# Fitting a nanobody to a surface of Sen15

The surface we will be looking at lies where the end of a helix runs into a loop, beside a group of strands and the loops around them. It belongs to a Komagataella protein containing the tRNA-splicing endonuclease subunit Sen15 domain, and the binder set against it was a 118-residue nanobody.

Here is the target: MSLLDVVQTNLEHFHFWTHVNILDDFVIQGYPKESLTKNTAQDTLEFVYPAHISQNLSLSDIEGIFNRIDRLLGVRPKRIVIGVVTDDGSVVYYFAHEGLIKPSKV

And here is the starting nanobody: QVQLQESGGGLVQAGGSLRLSCAASGSTSSISAMGWYRQAPGKEREFVAAIKRDGSTNYADSVKGRFTISRDNAKNTVYLQMNSLKPEDTAVYYCAVVRRTGGIKRYWGQGTQVTVSS

Folding the sequences together gives this model.
């Protein structure tokens, strides 16, 4: 089961995200059950990059994720979510802005 | 709030060409990008091409040099010229538009079948 599959299942089954799709074998996109932050419109498309807990994501890695989403969608999101998969298959979520990472709820 | 109508699909021989069109209607003033995705049976929907309002374009590596995306901003219509078609291009092609009105919203068309026979 890939990291993409683990995170997709977690978002759909445990967090009840809707319209969940895998984009270009790279990120999961979808609509959270409710807005992830209070200043985000309720029907905003969110993007989740799956990573293993052992991965070290640099700032340039994060920039590359934003660039690829921009290329694929034709629009750059203001932030994304990183779904960190632990060895027991649980997923911890963080917000990433260009140059900044914060804990996230989903 | 945005409705999309694709056209131009069909059956074509390998090496042939097709031109897809997609007209957007409804709340179109905030459309920032338009594009095409495709889905073959048993596969995930994959990116093909996108064009921003400023005319800049992006293509999947598998179609680069063979496909050309363009848009008519006045008609809110996006086109995909597909040349040198291969059997692996066989898929349902979906038009997509992206609006930015505080957050990103994406709308999908119903799809048009493209079948490339060898």
């Amino acid at each position: 089961m890939s990291l993409l599959d683990v995170v997709q299942t977690n978002l759909e089954h445990f967090h009840f995200w809707t319209h969940v799709n895998i984009l270009d074998d790279f990120v999961i996109q979808g609509y959270p059950k409710e807005s992830l932050t209070k200043n985000t419109a309720q029907d905003t498309l969110e993007f989740v990059y799956p990573a293993h807990i052992s991965q070290n994501l640099s700032l340039s890695d994060i920039e590359g994720i934003f660039n690829r989403i921009d290329r694929l969608l034709g629009v750059r999101p203001k932030r994304i979510v990183i779904g960190v998969v632990t060895d027991d298959g649980s997923v911890v979520y963080y917000f990433a802005h260009e140059g900044l990472i914060k804990p996230s709820k989903v | 709030q945005v409705q999309l109508q694709e056209s131009g699909g069909g059956l074509v021989q390998a090496g042939g060409s097709l031109r897809l069109s997609c007209a957007a209607s409804g709340s179109t003033s905030s459309i920032s990008a338009m594009g095409w995705y495709r889905q073959a049976p048993g596969k995930e929907r994959e990116f093909v091409a996108a064009i921003k309002r400023d005319g800049s374009t992006n293509y999947a590596d598998s179609v680069k040099g063979r496909f050309t995306i363009s848009r008519d901003n006045a008609k809110n219509t996006v086109y995909l010229q597909m040349n040198s078609l291969k059997p692996e291009d066989t898929a349902v092609y979906y038009c997509a538009v992206v609006r930015r009105t505080g957050g990103i919203k994406r709308y999908w068309g119903q799809g048009t079948q493209v079948t490339v026979s060898s």

Numbering runs sequentially along each chain, not by an antibody scheme. The structures were modelled, so take every binding effect as a prediction rather than a measurement. At each step, a script edited the best nanobody so far, which I will call the working design.

## Step 1

Seemingly, R100->H + I104->L, both in CDR3, gave a lower predicted affinity than the starting design had. Neither nanobody could be placed reliably on the target, so I cannot offer a structural reason.

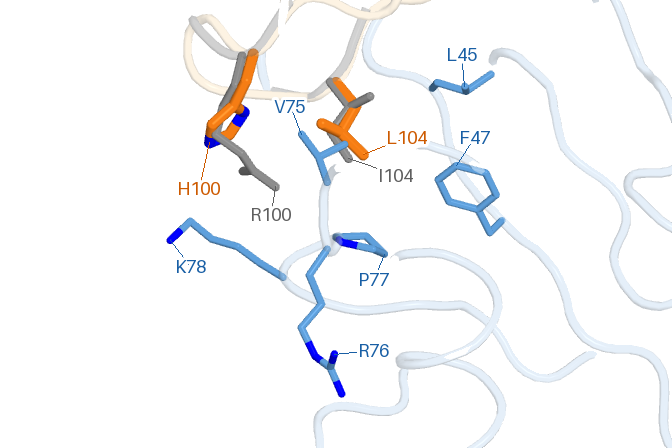
I104->L and R100->H near target L45, V75 and K78, with old side chains gray, new ones orange and target residues blue. Only one of the repeated predictions is pictured each time, with dashes for its possible hydrogen bonds; the description keeps to bonds found in a majority of the models.

## Step 2

A50->E + G102->F was likely detrimental to modelled binding. It added a charge to CDR2 and a ring to CDR3, but the binding position remained uncertain, and the starting design stayed.

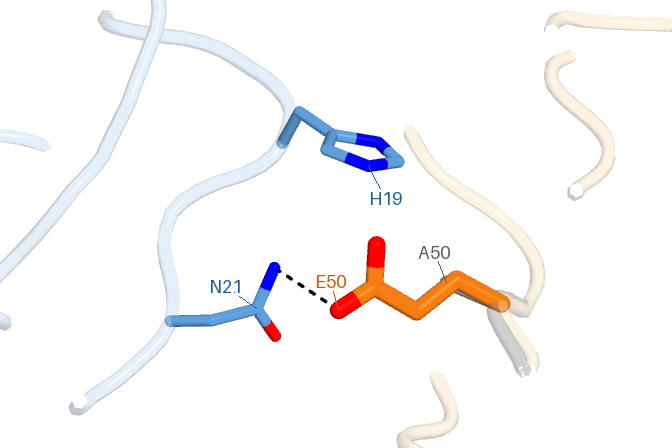
A50->E near target H19 and N21, with the old binder laid onto the new pose.

## Step 3

R100->E + K105->Y was predicted to reduce affinity and was dropped. CDR3 traded positive side chains for an acid and an aromatic, with no trustworthy contacts to explain the result.

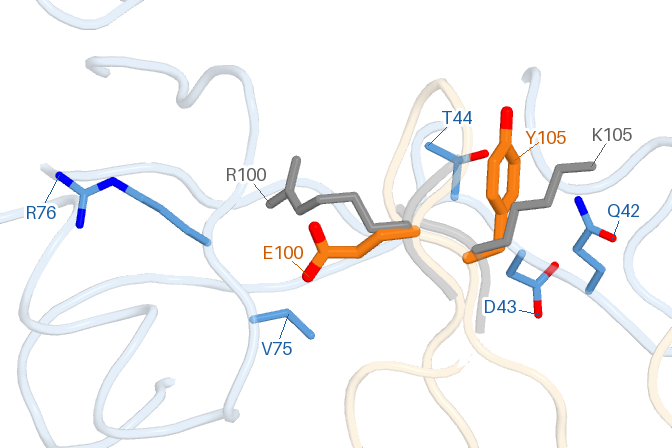
K105->Y and R100->E near target D43 and R76, with the old binder laid onto the new pose.

## Step 4

K52->T + V98->L may have left the binder about equally potent, by the prediction. Shortening a CDR2 side chain and enlarging one in CDR3 did not settle the pose, and neither edit was kept.

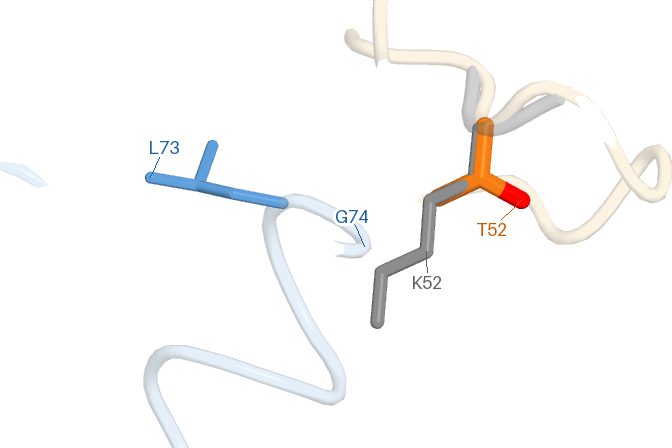
K52->T near target L73 and G74, with the old binder superimposed on the new pose.

## Step 5

The K52->N + G103->Y variant seemingly had lower computed affinity. These CDR2 and CDR3 edits again yielded no dependable interface, so we still had our starting sequence.

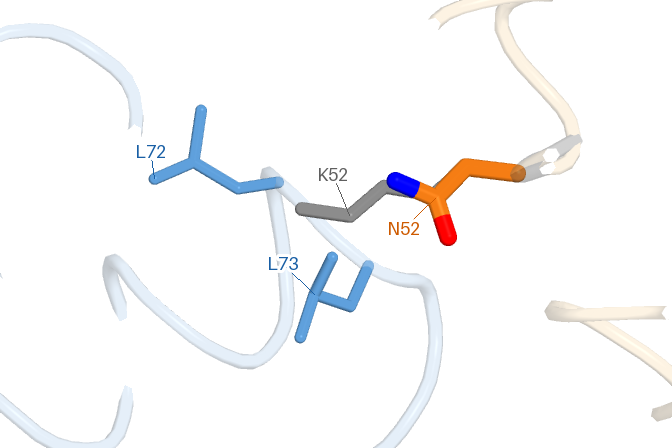
K52->N near target L72 and L73, with the old binder superimposed on the new pose.

## Step 6

S32->R + A33->S, in CDR1, was likely beneficial for modelled binding, and it became the working design. Now we had a credible pose. The binder's R32 rested against target V75, while its S33 touched target G74 and hydrogen-bonded to the backbone of L73. A small hydroxyl plausibly suited the backbone exposed at a helix end, though the edits have to share the credit.

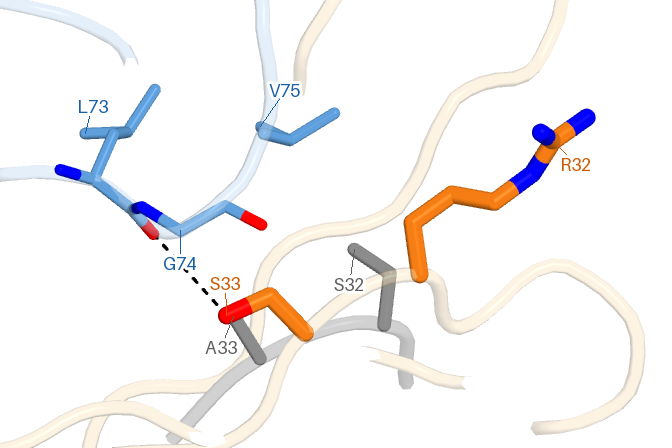
A33->S and S32->R beside target L73, G74 and V75.

## Step 7

N58->Q + I104->M was predicted to reduce affinity sharply and was discarded. The binder's N58, in CDR2, had touched target R71. Its I104 had paired backbones with target L45 and nestled among L73, V75 and P77. With the longer, more flexible replacements, the pose became uncertain.

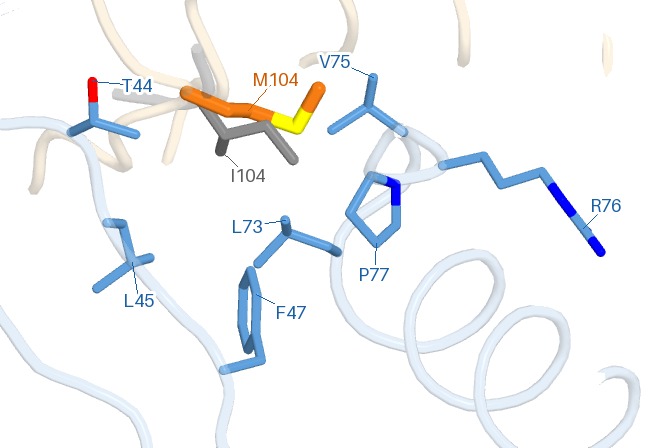
I104->M among target L45, L73, V75 and P77, with the variant laid onto the earlier pose.

## Step 8

R32->N + T101->Y may have left predicted potency about the same, and the working design stood. Asparagine met target V75 as arginine had, suggesting that this contact needed no charge. Binder position 101 went from no steady contact to grazing target A41, and neighbouring G102 gained a backbone hydrogen bond to that alanine, without evident benefit.

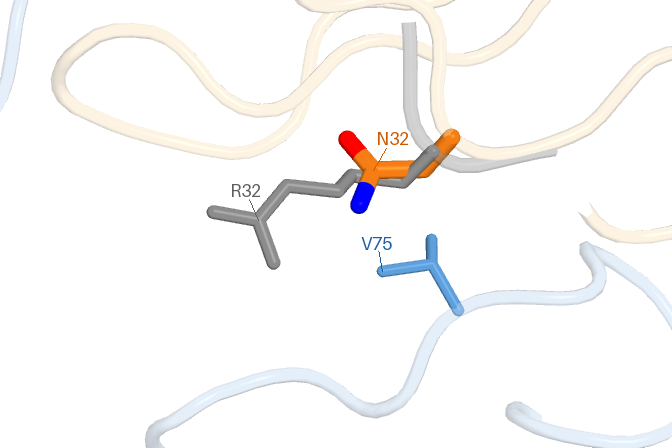
R32->N beside target V75.

## Step 9

Seemingly, S33->M + K52->G had far lower predicted affinity, and it was dropped. It removed the hydroxyl beside target L73, along with the lysine that had formed a salt bridge to target D70 and touched G74. No reliable pose remained, perhaps because the hold on the helix end was disturbed.

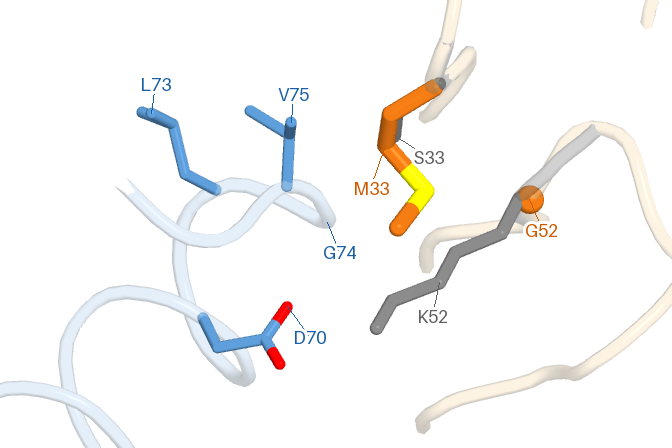
S33->M and K52->G near target D70, L73 and G74, with the variant laid onto the earlier pose.

## Step 10

N58->K + K105->E was likely very detrimental to modelled binding and was not kept. The old side chains had lain against target R71 and D43, respectively, so each replacement would have faced a like charge. Repulsion is only an inference, since the variant could not be placed with confidence.

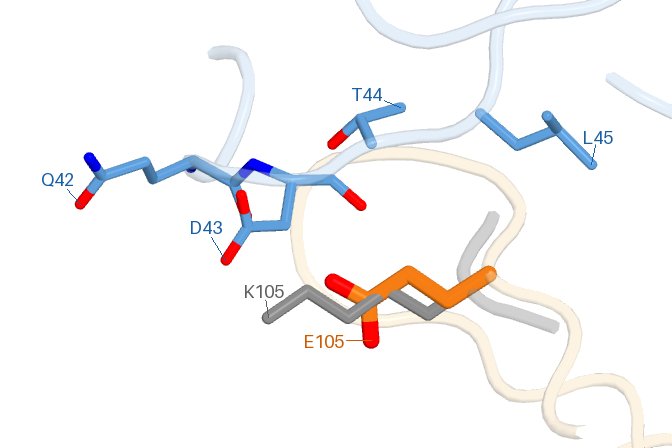
K105->E near target D43, with the variant laid onto the earlier pose.

## Step 11

K52->H + K105->H was predicted to roughly preserve affinity, leaving the working design unchanged. The binder's H52 exchanged the salt bridge to target D70 for a hydrogen bond to the backbone of R71, and lay against L73 and G74. Its H105 stayed against target D43 and bonded to that residue's backbone. These polar contacts may have compensated for the lost charges.

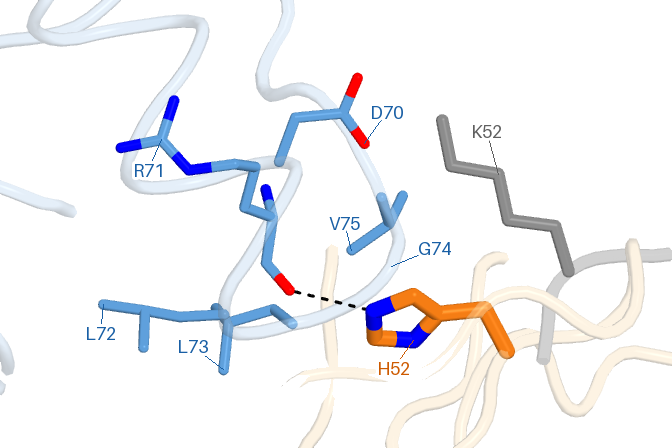
K52->H beside target D70, R71, L73 and G74.

## Step 12

V98->Y + R106->L may have made the binder more potent, by the prediction, and both edits were carried forward. The binder's Y98 kept valine's contacts with target L73 and V75, reached L45, and took over the hydrogen bond to Q29 from the departing arginine. Its L106 remained against target L45 and made a backbone hydrogen bond to Y31.

The binder's framework Y37 also engaged target L23 and Q29, while its K52 switched from target D70 to the backbone of R71. Tyrosine seemed well matched to a greasy patch with a polar edge, but it was not tested alone.

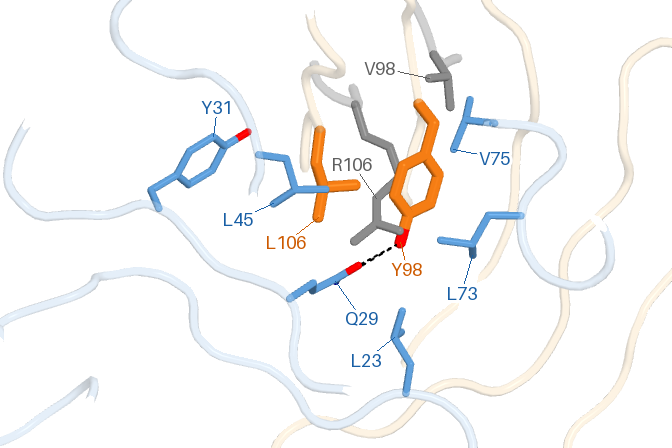
V98->Y and R106->L near target Q29, Y31, L45 and L73.

## Step 13

The Y98->T + K105->R variant seemingly had lower computed affinity and was set aside. Arginine preserved the salt bridge to target D43, whereas threonine kept target V75 but lost Q29, L45 and L73. The shorter reach at binder position 98 was therefore the likelier cause.

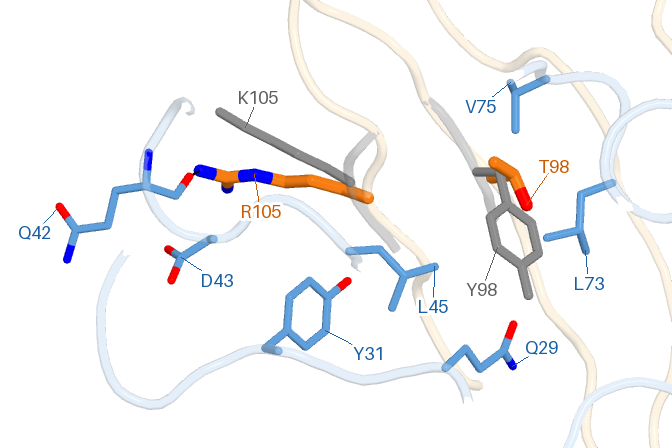
Y98->T and K105->R near target Q29, D43, L45 and V75.

## Step 14

S33->H + K52->T was likely very harmful to modelled binding and was discarded. The old side chains had hydrogen-bonded to the target backbone at L73 and R71, and without them the pose was doubtful. As in step 9, a bulkier residue at binder position 33 may have crowded the helix end, although position 52 changed both times.

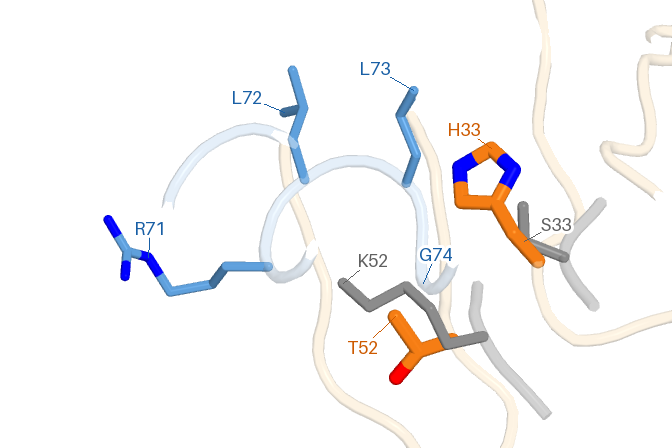
K52->T and S33->H near target R71, L73 and G74.

## Step 15

Y98->R + R100->L was predicted to reduce affinity greatly, and it was dropped. Arginine would have brought a charge among target L45, L73 and V75, while leucine could not replace the side-chain hydrogen bond to the backbone of target R76. Either might explain why no convincing pose emerged.

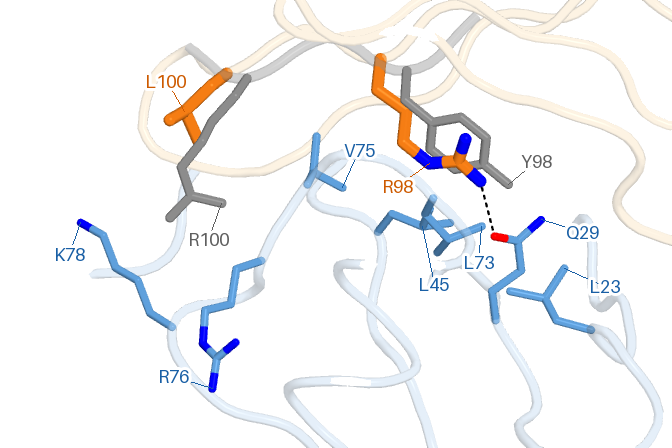
Y98->R and R100->L near target Q29, L45, L73 and R76.

## Step 16

K52->Y + N58->K may have lowered predicted potency, so the working design stayed. Tyrosine reproduced the old lysine's contacts with target R71, L73 and G74. But the binder's K58 only brushed target R71 and L72, where asparagine had sat against L72, and its Y37 lost the bond to target Q29. Lysine near the target's arginine again looked like a poor match.

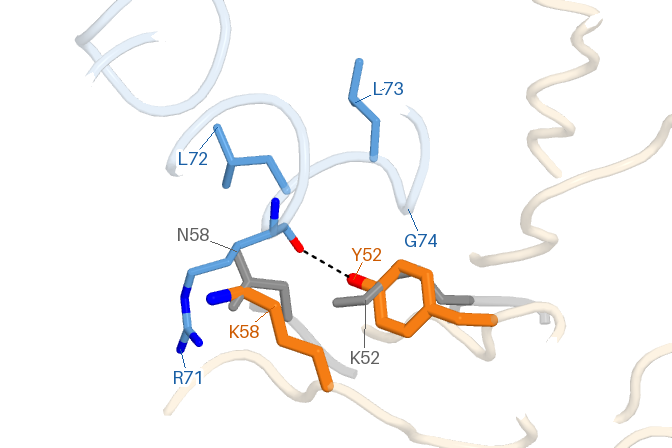
K52->Y and N58->K beside target R71, L72 and L73.

## Step 17

Seemingly, Y98->W + I104->V had far lower computed affinity, and it was not kept. Tryptophan still bonded to target Q29 and touched L73, but lost L45 and V75. Valine kept the backbone pairing with target L45 while trading target P77 for target F47. The binder's framework also lost contact with target L23 and L72, suggesting that similar chemistry could not make up for altered shape.

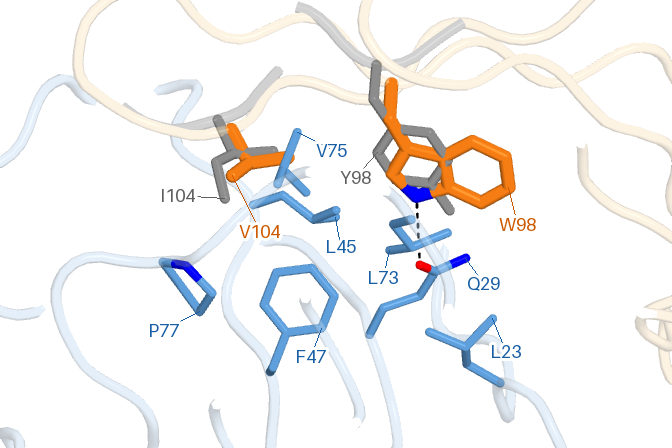
I104->V and Y98->W among target Q29, L45, F47, V75 and P77.

## Step 18

R100->L + G103->M was likely detrimental to modelled binding and was set aside. Methionine settled against target T44, which glycine had only skimmed. Leucine, however, gave up arginine's contacts with target R76 and K78 and merely grazed V75. The added packing apparently did not offset the other changes.

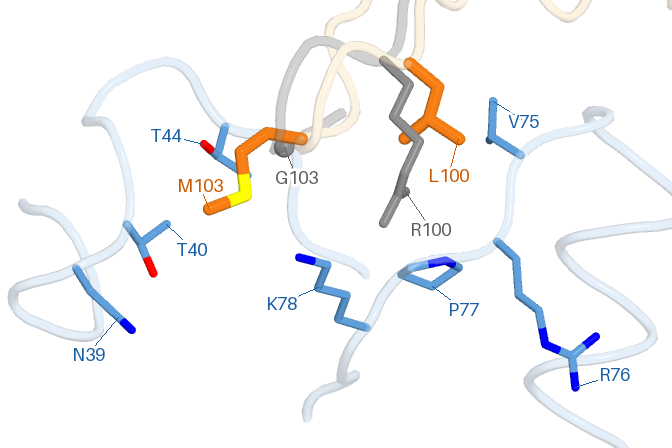
R100->L and G103->M near target T44, V75, R76 and K78.

## Step 19

N58->F + R100->D was predicted to enhance affinity greatly, and both edits were kept. The binder's F58 retained contact with target L72 and extended to D24. Its D100 made no lasting contact, but the positive charge near target K78 was gone, and the backbone of binder G102 now hydrogen-bonded to that lysine. Broader packing and relief of repulsion were both plausible contributors. Remember, though, that every earlier variant lacking R100 had fared worse, each with another edit alongside.

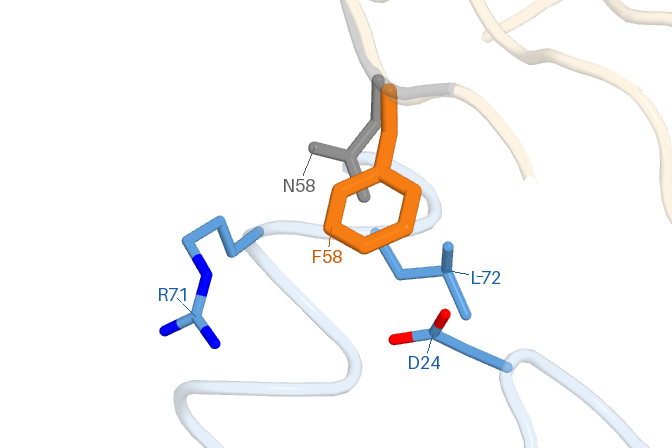
N58->F near target D24, R71 and L72.

## What this target wants from a binder

The best design came from step 19 and carried S32->R + A33->S + N58->F + V98->Y + R100->D + R106->L. It had a confidently modelled interface and was predicted to bind far better than the start.

Here is its sequence: QVQLQESGGGLVQAGGSLRLSCAASGSTSSIRSMGWYRQAPGKEREFVAAIKRDGSTFYADSVKGRFTISRDNAKNTVYLQMNSLKPEDTAVYYCAVYRDTGGIKLYWGQGTQVTVSS

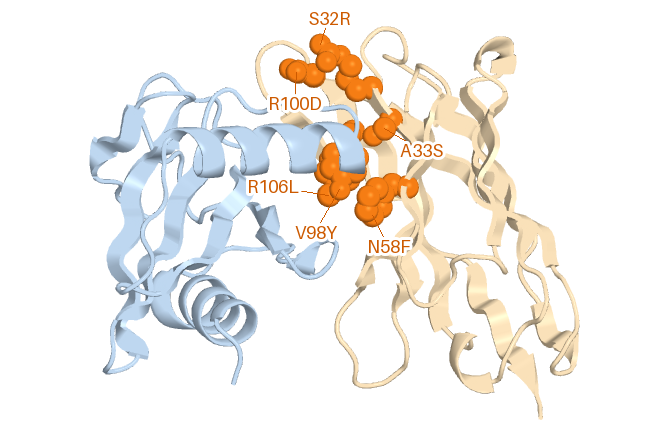
The final complex, with the target pale blue, the binder pale orange and side chains that differ from the start as orange spheres.

The predictions favored covering target L45, L73, V75 and P77 with well-fitted hydrophobic side chains: the binder's Y98, I104 and L106. Its Y98 and framework Y37 supplied hydrogen bonds to target Q29, and its I104 paired backbones with target L45.

At the helix end, they favored a small hydroxyl at binder position 33, a hydrogen-bond donor with some reach at 52, and an aromatic ring at 58. Around the rim, they favored the binder's K105 facing target D43, and its aspartate at 100 in company with F58.

They argued against bulk at binder position 33, lysine at 58, an acid at 105, and replacing Y98 or I104, even with close relatives. Because every edit came with a partner, each of these single-position preferences remains an inference.